Client: The target is a GFA family protein from Nocardia sp. NBC_01388: MDGKFLSSVLGAQQLRSQVDGGCLCGNIRFSATGAPDFPHLCSCEHCQRLSGAPVMSWVSFPSEGFEWTGPGGEPTWFETFPQICRGFCPSCGSTMASKGDEEGLVGVTMMSLDDHTSLVPERQSFRPNAVPWLPIVGAQD

The starting binder is a nanobody, numbered sequentially along its chain: QVQLVESGGGLVQAGGSLRLSCAASGFTGRSYVLYWYRQAPGKEREWVAAIDLGGGHTEYADSVKGRFTISRDNAKNTVYLQMNSLKPEDTAVYYCYVDDSRDYWGQGTQVTVSA

Modelled complex:
């Protein structure tokens, strides 16, 4: 290996970080090599009903470099809106993915990531539908 | 950067209809929620409707449910607010808004509903 390799390896680590994640039981897993995009909370009705929580947390990855790697393959997809699907593990019930929201991106729940500690949501979608007893992230002047 | 331009406001009699447009540009390929807000003179700005630009999921304030419809035309990068059965209480400046790393507001379009 030469000096070009050391520079190339550092650049690849900075540009092509790999993240892994999965459901509670391990049946559905994924890997993503693209940069994480738009970590955020969502308080829309679909997120609230599907999770049973006042918000869900999301981050997207480029579909290029995103792969389902677990023994169960892809999650089970449920259509929540025309051409928009939410993915869940049929074995343990974890809601973990969204597709069709934006071309070229796959959404995952942030809590599905094995390491989510470096991603901090700064915005909350559908804030007007948030419950009044939980503070809204990003509700600034 | 995101730029938002509203149009389609005007004067209409109660019971009438208007369609507002929000031309949006500068998106970087993210999924965004676009909101319509309105502000009547002397009142706080209030939310009206929202649409997820990626998937098209919509939500409405209770005061406009059944009368207003938010929709999108991604080919034109435009979001519409179809306002039917207008009431004098709908008189306000209407703004489109996007939350993309920071707040982006349009300059607003005036809607006036006469009795």

Consultant: Nothing here is measured; every structure and every effect on binding is a model's prediction.

Client: The first variant puts leucine in place of the binder's Arg30 and isoleucine in place of Thr58. Arg30 forms a salt bridge with target Asp37 and a backbone hydrogen bond to target Glu102; Thr58 grazes target Phe81. Does this favour binding or disfavour it?

Consultant: It strongly disfavours predicted binding. No reliable pose emerges, so contacts cannot show which edit is responsible.

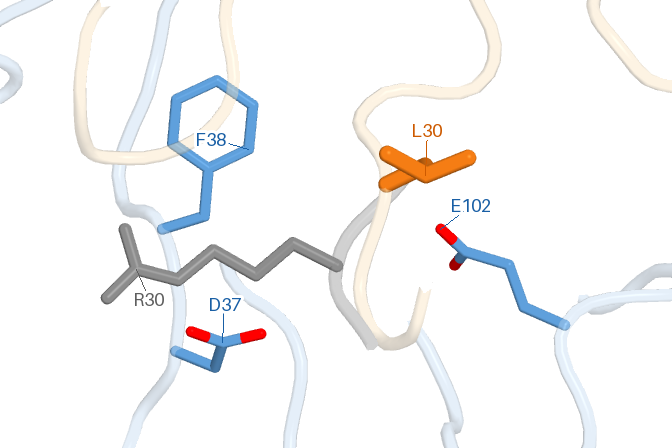
Leucine (new, orange) in place of Arg30 (old, gray), with target Asp37, Phe38 and Glu102 (blue). Throughout, dashed lines are the polar contacts of just the one model drawn; the text counts only contacts that most of the models share.

Client: Next come histidine in place of Glu59 and lysine in place of Arg102. On the target, Glu59 rests against Cys44 and Phe126 and hydrogen-bonds to Glu45's backbone, while Arg102 brushes Arg123. What's the effect?

Consultant: Negative, and heavily so in the prediction. The binder finds no convincing placement. Lysine keeps the charge of a marginal contact, so I suspect the loss of Glu59, though neither edit is isolated.

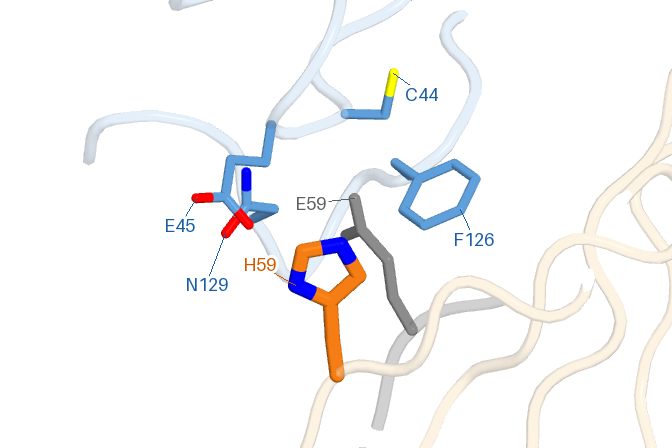
Histidine in place of Glu59, with target Cys44, Glu45 and Phe126.

Client: Binder Val33 and Tyr35 both lie against target Phe126; Tyr35 also hydrogen-bonds to its backbone and touches target Pro128. With threonine in place of Val33 and glutamine in place of Tyr35, how would the binder fare?

Consultant: Far worse than the start, by prediction, with no dependable pose. These more polar side chains probably cover the target's nonpolar rings poorly.

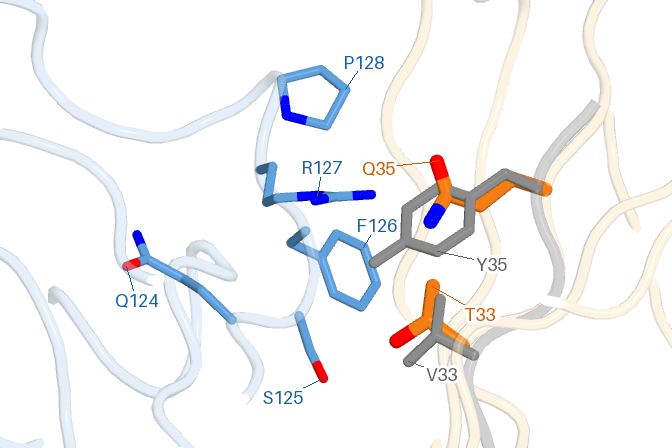
Threonine in place of Val33 and glutamine in place of Tyr35, with target Phe126 and Pro128.

Client: Take arginine in place of Gly56, which skims target Phe81, and isoleucine in place of Glu59, the partner of target Glu45's backbone. Is affinity intact?

Consultant: No, predicted affinity drops. Arg56 meets target Phe81 and Pro82, and Ile59 meets target Phe126 and Pro128. However, the bond to Glu45 goes, as does a backbone bond between binder Gly55 and target Asp101. The new packing apparently cannot repay those losses.

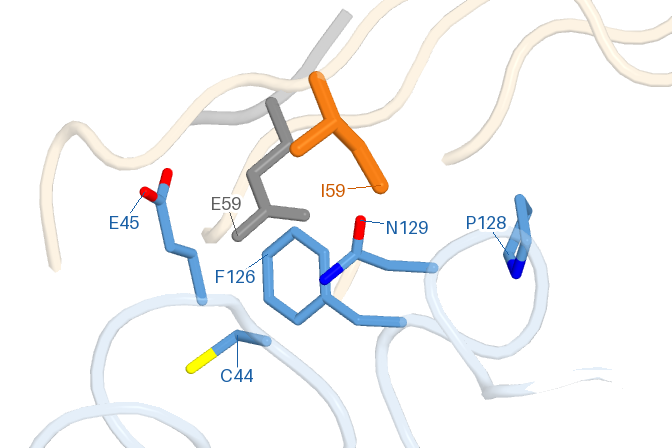
Isoleucine in place of Glu59, with target Glu45, Phe126 and Pro128.

Client: Can you tell me whether leucine in place of both Val33 and Tyr35, which sit against target Phe126, damages the interface?

Consultant: Yes, modelled binding suffers badly, leaving no trustworthy pose. Being nonpolar seems insufficient here: shape may matter, and leucine cannot supply tyrosine's hydrogen bond.

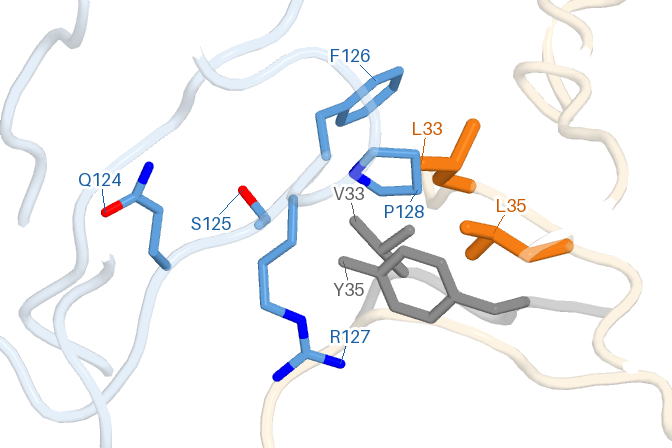
Leucine in place of Val33 and Tyr35, with target Phe126 and Pro128.

Client: Consider serine in place of Val33, against target Phe126, and tyrosine in place of Gly54, which lightly touches target Gly100, Asp101 and Glu102. Does that push affinity up or down?

Consultant: Far down, as computed, and the pose is uncertain. Serine may give up nonpolar packing, or tyrosine may crowd the target loop.

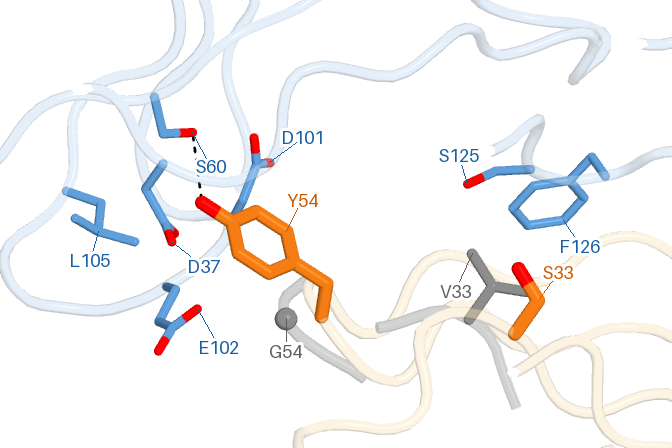
Serine in place of Val33 and tyrosine in place of Gly54, with target Asp101, Glu102 and Phe126.

Client: Now glycine in place of Arg102 and tyrosine in place of Asp103. The arginine grazes target Arg123, and the aspartate forms a salt bridge with it. Is binding favoured or disfavoured?

Consultant: Neither, it seems from the prediction, so the start remains the best design so far. Both new residues make only faint contact, while binder Asp100 gains a backbone hydrogen bond to Arg123. That salt bridge looks dispensable.

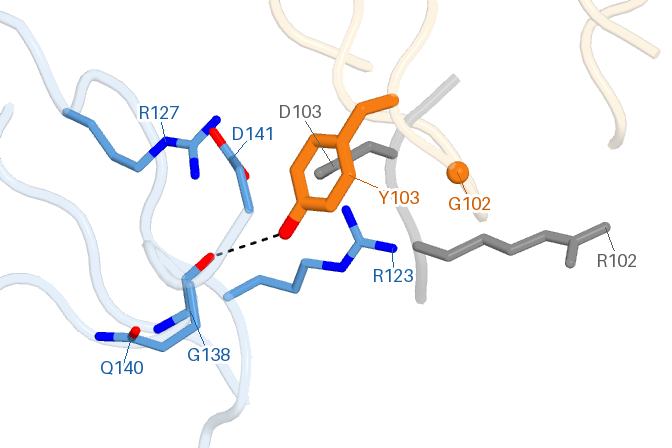
Glycine in place of Arg102 and tyrosine in place of Asp103, with target Arg123, Arg127 and Asp141.

Client: What's the effect of proline in place of Thr58, which just reaches target Phe81, plus tryptophan in place of Asp100, which has no steady contact?

Consultant: Positive, the model predicts, and both carry forward. Pro58 settles against Phe81 and Trp100's backbone hydrogen-bonds to target Arg123, although binder His57 loses its packing with target Phe126. Proline's ring plausibly suits an aromatic neighbour, but either edit could be responsible.

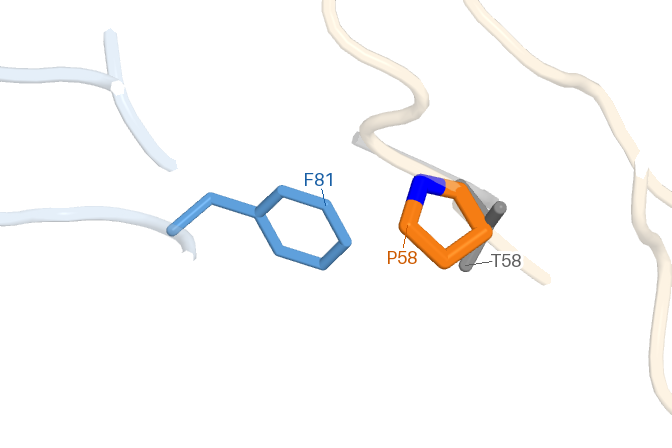
Proline in place of Thr58, with target Phe81.

Client: Binder Ala50 sits against target Phe126, and binder Ser101 now only brushes target Arg123. With proline in place of Ala50 and asparagine in place of Ser101, how would it fare?

Consultant: It is expected to fare far worse than the best design so far. No clear pose forms. Proline lacks a backbone hydrogen-bond donor and might distort the binder strand facing Phe126.

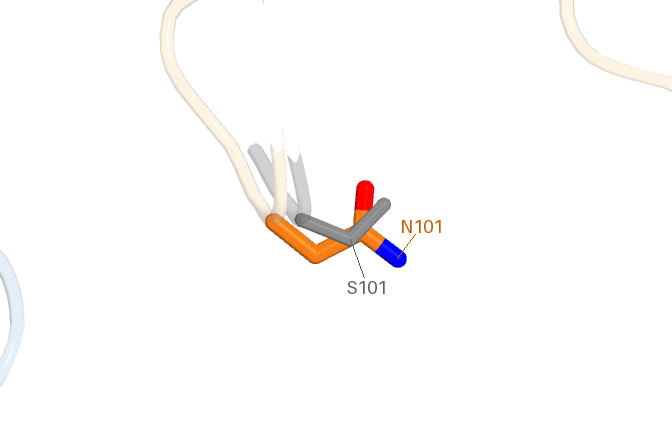
Asparagine in place of Ser101, laid onto the earlier design's pose, with no target residue close enough to draw.

Client: Does affinity survive lysine in place of Val33, beside target Phe126, and aspartate in place of Gly56, at the edge of target Phe81?

Consultant: No, computed affinity falls steeply, without a credible pose. Both edits bring charge beside aromatic rings, where shedding water is probably costly.

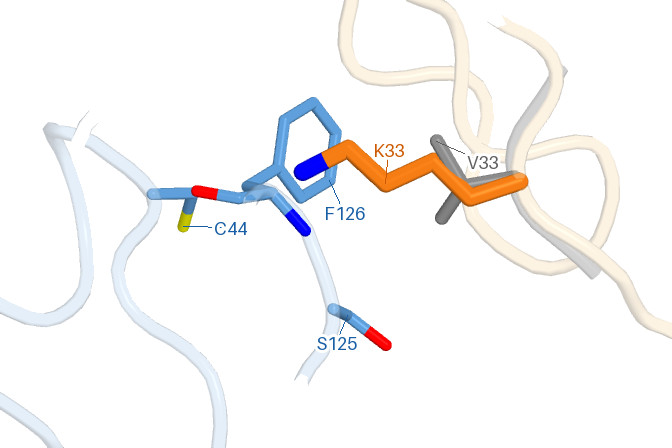
Lysine in place of Val33, laid onto the earlier design's pose, with target Cys44, Ser125 and Phe126.

Client: Next are valine in place of Gly55, which skims target Phe81, Ile84 and Asp101, and isoleucine in place of Ser101, which skims target Arg123. Do they damage the interface?

Consultant: Yes, predicted binding suffers. The pose shifts: Val55 meets target Ser98 and bonds through its backbone to target Arg86, while Ile101 stays peripheral. Binder His57 gains a hydrogen bond to target His46 and binder Asp103 a salt bridge to Arg123, but binder Arg30 leaves target Phe38. Branched valine may fit the original arrangement poorly.

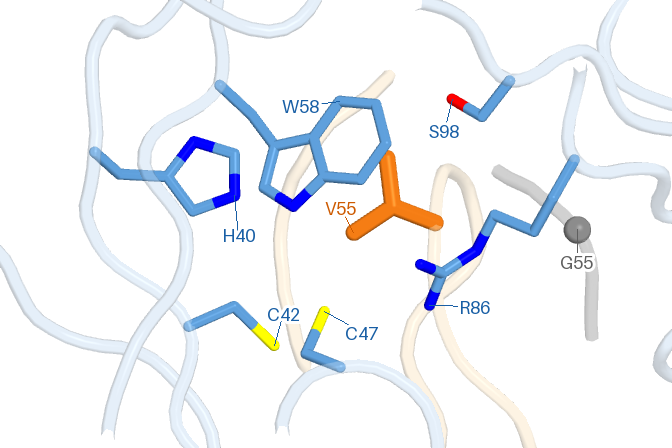
Valine in place of Gly55, the old binder laid onto the new pose, with target Arg86 and Ser98.

Client: I'd welcome your opinion on tyrosine in place of His57, which contacts target Cys44, His46 and Phe81, with alanine in place of Ser101, just touching target Arg123. Up or down?

Consultant: Up, for predicted affinity, and both edits are kept. Tyr57 retains those contacts and adds target Phe126, while Ala101's backbone bonds to Arg123. Binder Arg30 also regains its salt bridge with target Asp37. The larger ring may fill this aromatic patch better, though the credit belongs to the pair.

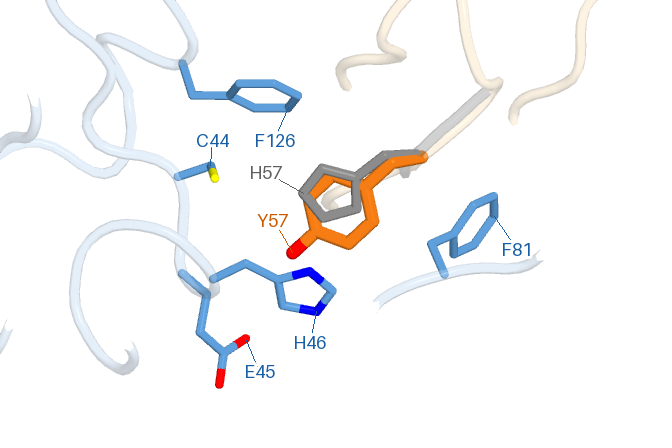
Tyrosine in place of His57, with target Cys44, His46, Phe81 and Phe126.

Client: Binder Gly54 and Gly55 both graze target Asp101. Does serine in place of Gly54, with asparagine in place of Gly55, favour binding or disfavour it?

Consultant: Neither, as modelled, so they are not kept. Ser54 stays marginal, while Asn55 leans on target Ile84 and hydrogen-bonds to Asp101. Binder Arg30 and Ser31 gain packing but lose their respective bonds to target Asp37 and Glu102, so the changes may cancel.

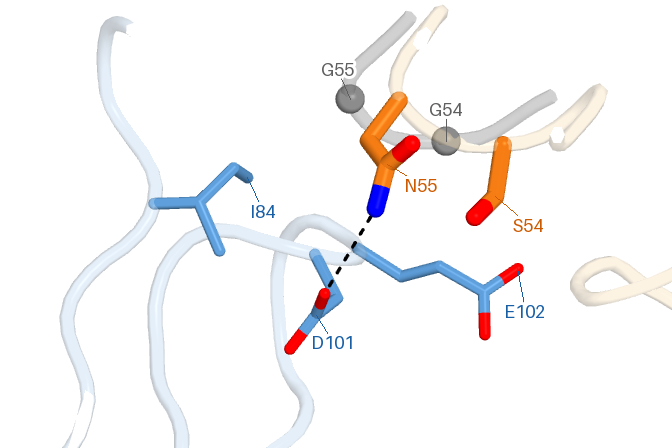
Serine in place of Gly54 and asparagine in place of Gly55, with target Ile84, Asp101 and Glu102.

Client: What's the effect of aspartate in place of Pro58, which rests on target Phe81, and alanine in place of Arg102, which brushes target Arg123?

Consultant: Negative, by prediction. Ala102 gains a backbone bond to Arg123, but Asp58 hardly reaches Phe81, and binder Arg30 loses its bridge to target Asp37. A carboxylate is probably a poorer partner than proline for that ring.

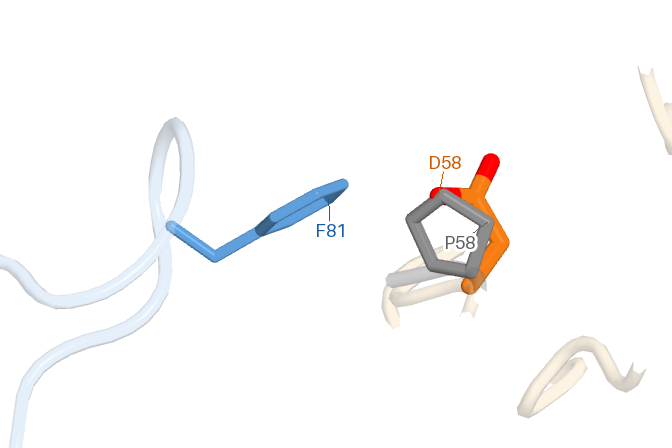
Aspartate in place of Pro58, with target Phe81.

Client: Binder Ser31 touches target Glu102 and makes a backbone bond to it; Gly55 skims target Phe81, Ile84 and Asp101. How would arginine in place of Ser31 and serine in place of Gly55 fare?

Consultant: Likely better than the best design so far, the model says, and both carry forward. Arg31 lies against target Phe38 and takes over the salt bridge to target Asp37 from binder Arg30. Ser55 nestles against Ile84. Better-placed charge and snugger packing may both contribute.

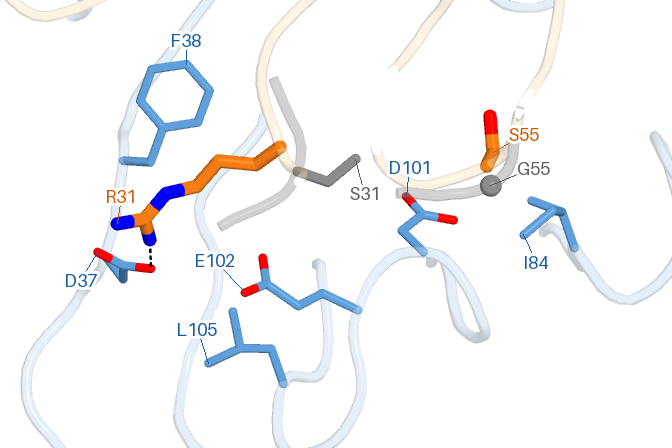
Arginine in place of Ser31 and serine in place of Gly55, with target Asp37, Phe38 and Ile84.

Client: Take leucine in place of Arg30, now only grazing target Glu102, and threonine in place of Ala101, whose backbone bonds to target Arg123. Is affinity intact?

Consultant: Yes, predicted affinity is about the same, and neither edit is kept. Both contacts persist, while binder Arg31 gains packing with Glu102 and binder Tyr32 loses it with target Phe38. Leucine may be tolerated here because Arg31 now serves target Asp37, though its partner edit also differs from the first variant's.

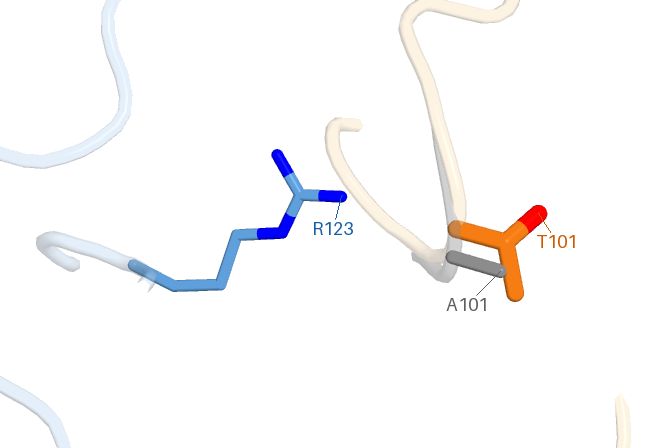
Threonine in place of Ala101, with target Arg123.

Client: Consider arginine in place of Tyr35, which holds target Phe126 and Pro128, and tyrosine in place of Asp103, now near the like charge of target Asp141. Is the interface damaged?

Consultant: Yes, computed binding suffers severely, with no reliable pose. Tyr103 is tolerated in an earlier variant, so suspicion falls on trading Tyr35's ring for a flexible, charged chain.

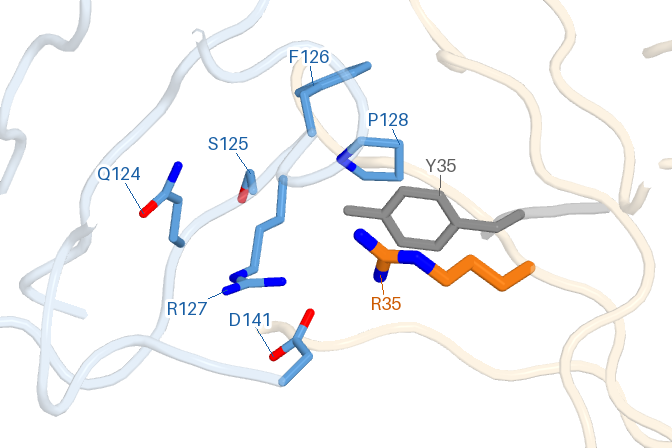
Arginine in place of Tyr35, with target Phe126, Arg127 and Pro128.

Client: Which design is best overall?

Consultant: The one carrying Arg31, Ser55, Tyr57, Pro58, Trp100 and Ala101. It is predicted to bind far better than the start, with a confidently modelled interface: QVQLVESGGGLVQAGGSLRLSCAASGFTGRRYVLYWYRQAPGKEREWVAAIDLGSGYPEYADSVKGRFTISRDNAKNTVYLQMNSLKPEDTAVYYCYVDWARDYWGQGTQVTVSA

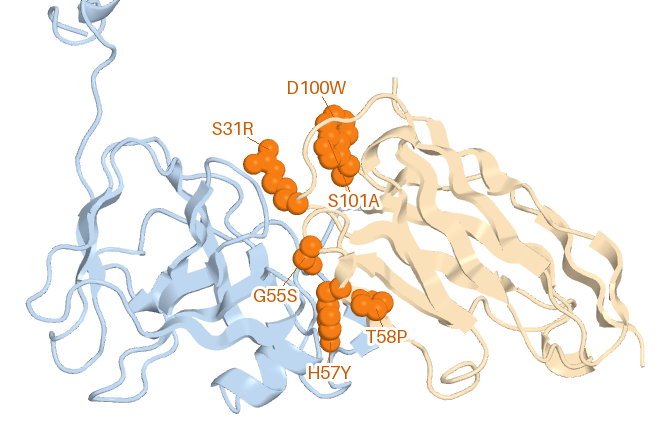
The whole final complex, target pale blue and binder pale orange, with side chains that differ from the start as orange spheres.

Client: What does this target want from a binder?

Consultant: The predictions favour a close fit around target Phe126, supplied by binder Val33, Tyr35, Ala50, Asp52, Tyr57 and Glu59, with Tyr35 and Trp47 covering target Pro128. Tyr35 and Glu59 also hydrogen-bond to the target's backbone.

Around that core, they favour proline at binder position 58 against target Phe81, a small residue at 55 beside target Ile84, and arginine at 31 facing target Asp37 and Phe38, although each arrives with another edit. Target Arg123 and Arg127 pair with acidic binder Asp99, supported by hydrogen bonds from binder Tyr97 and the backbone at 100 and 101.

They argue against replacing binder Val33, Tyr35 or Glu59, since every variant doing so loses predicted binding. Proline at 50, valine at 55 and charge at 56 or 58 also look best avoided, again on the evidence of paired edits.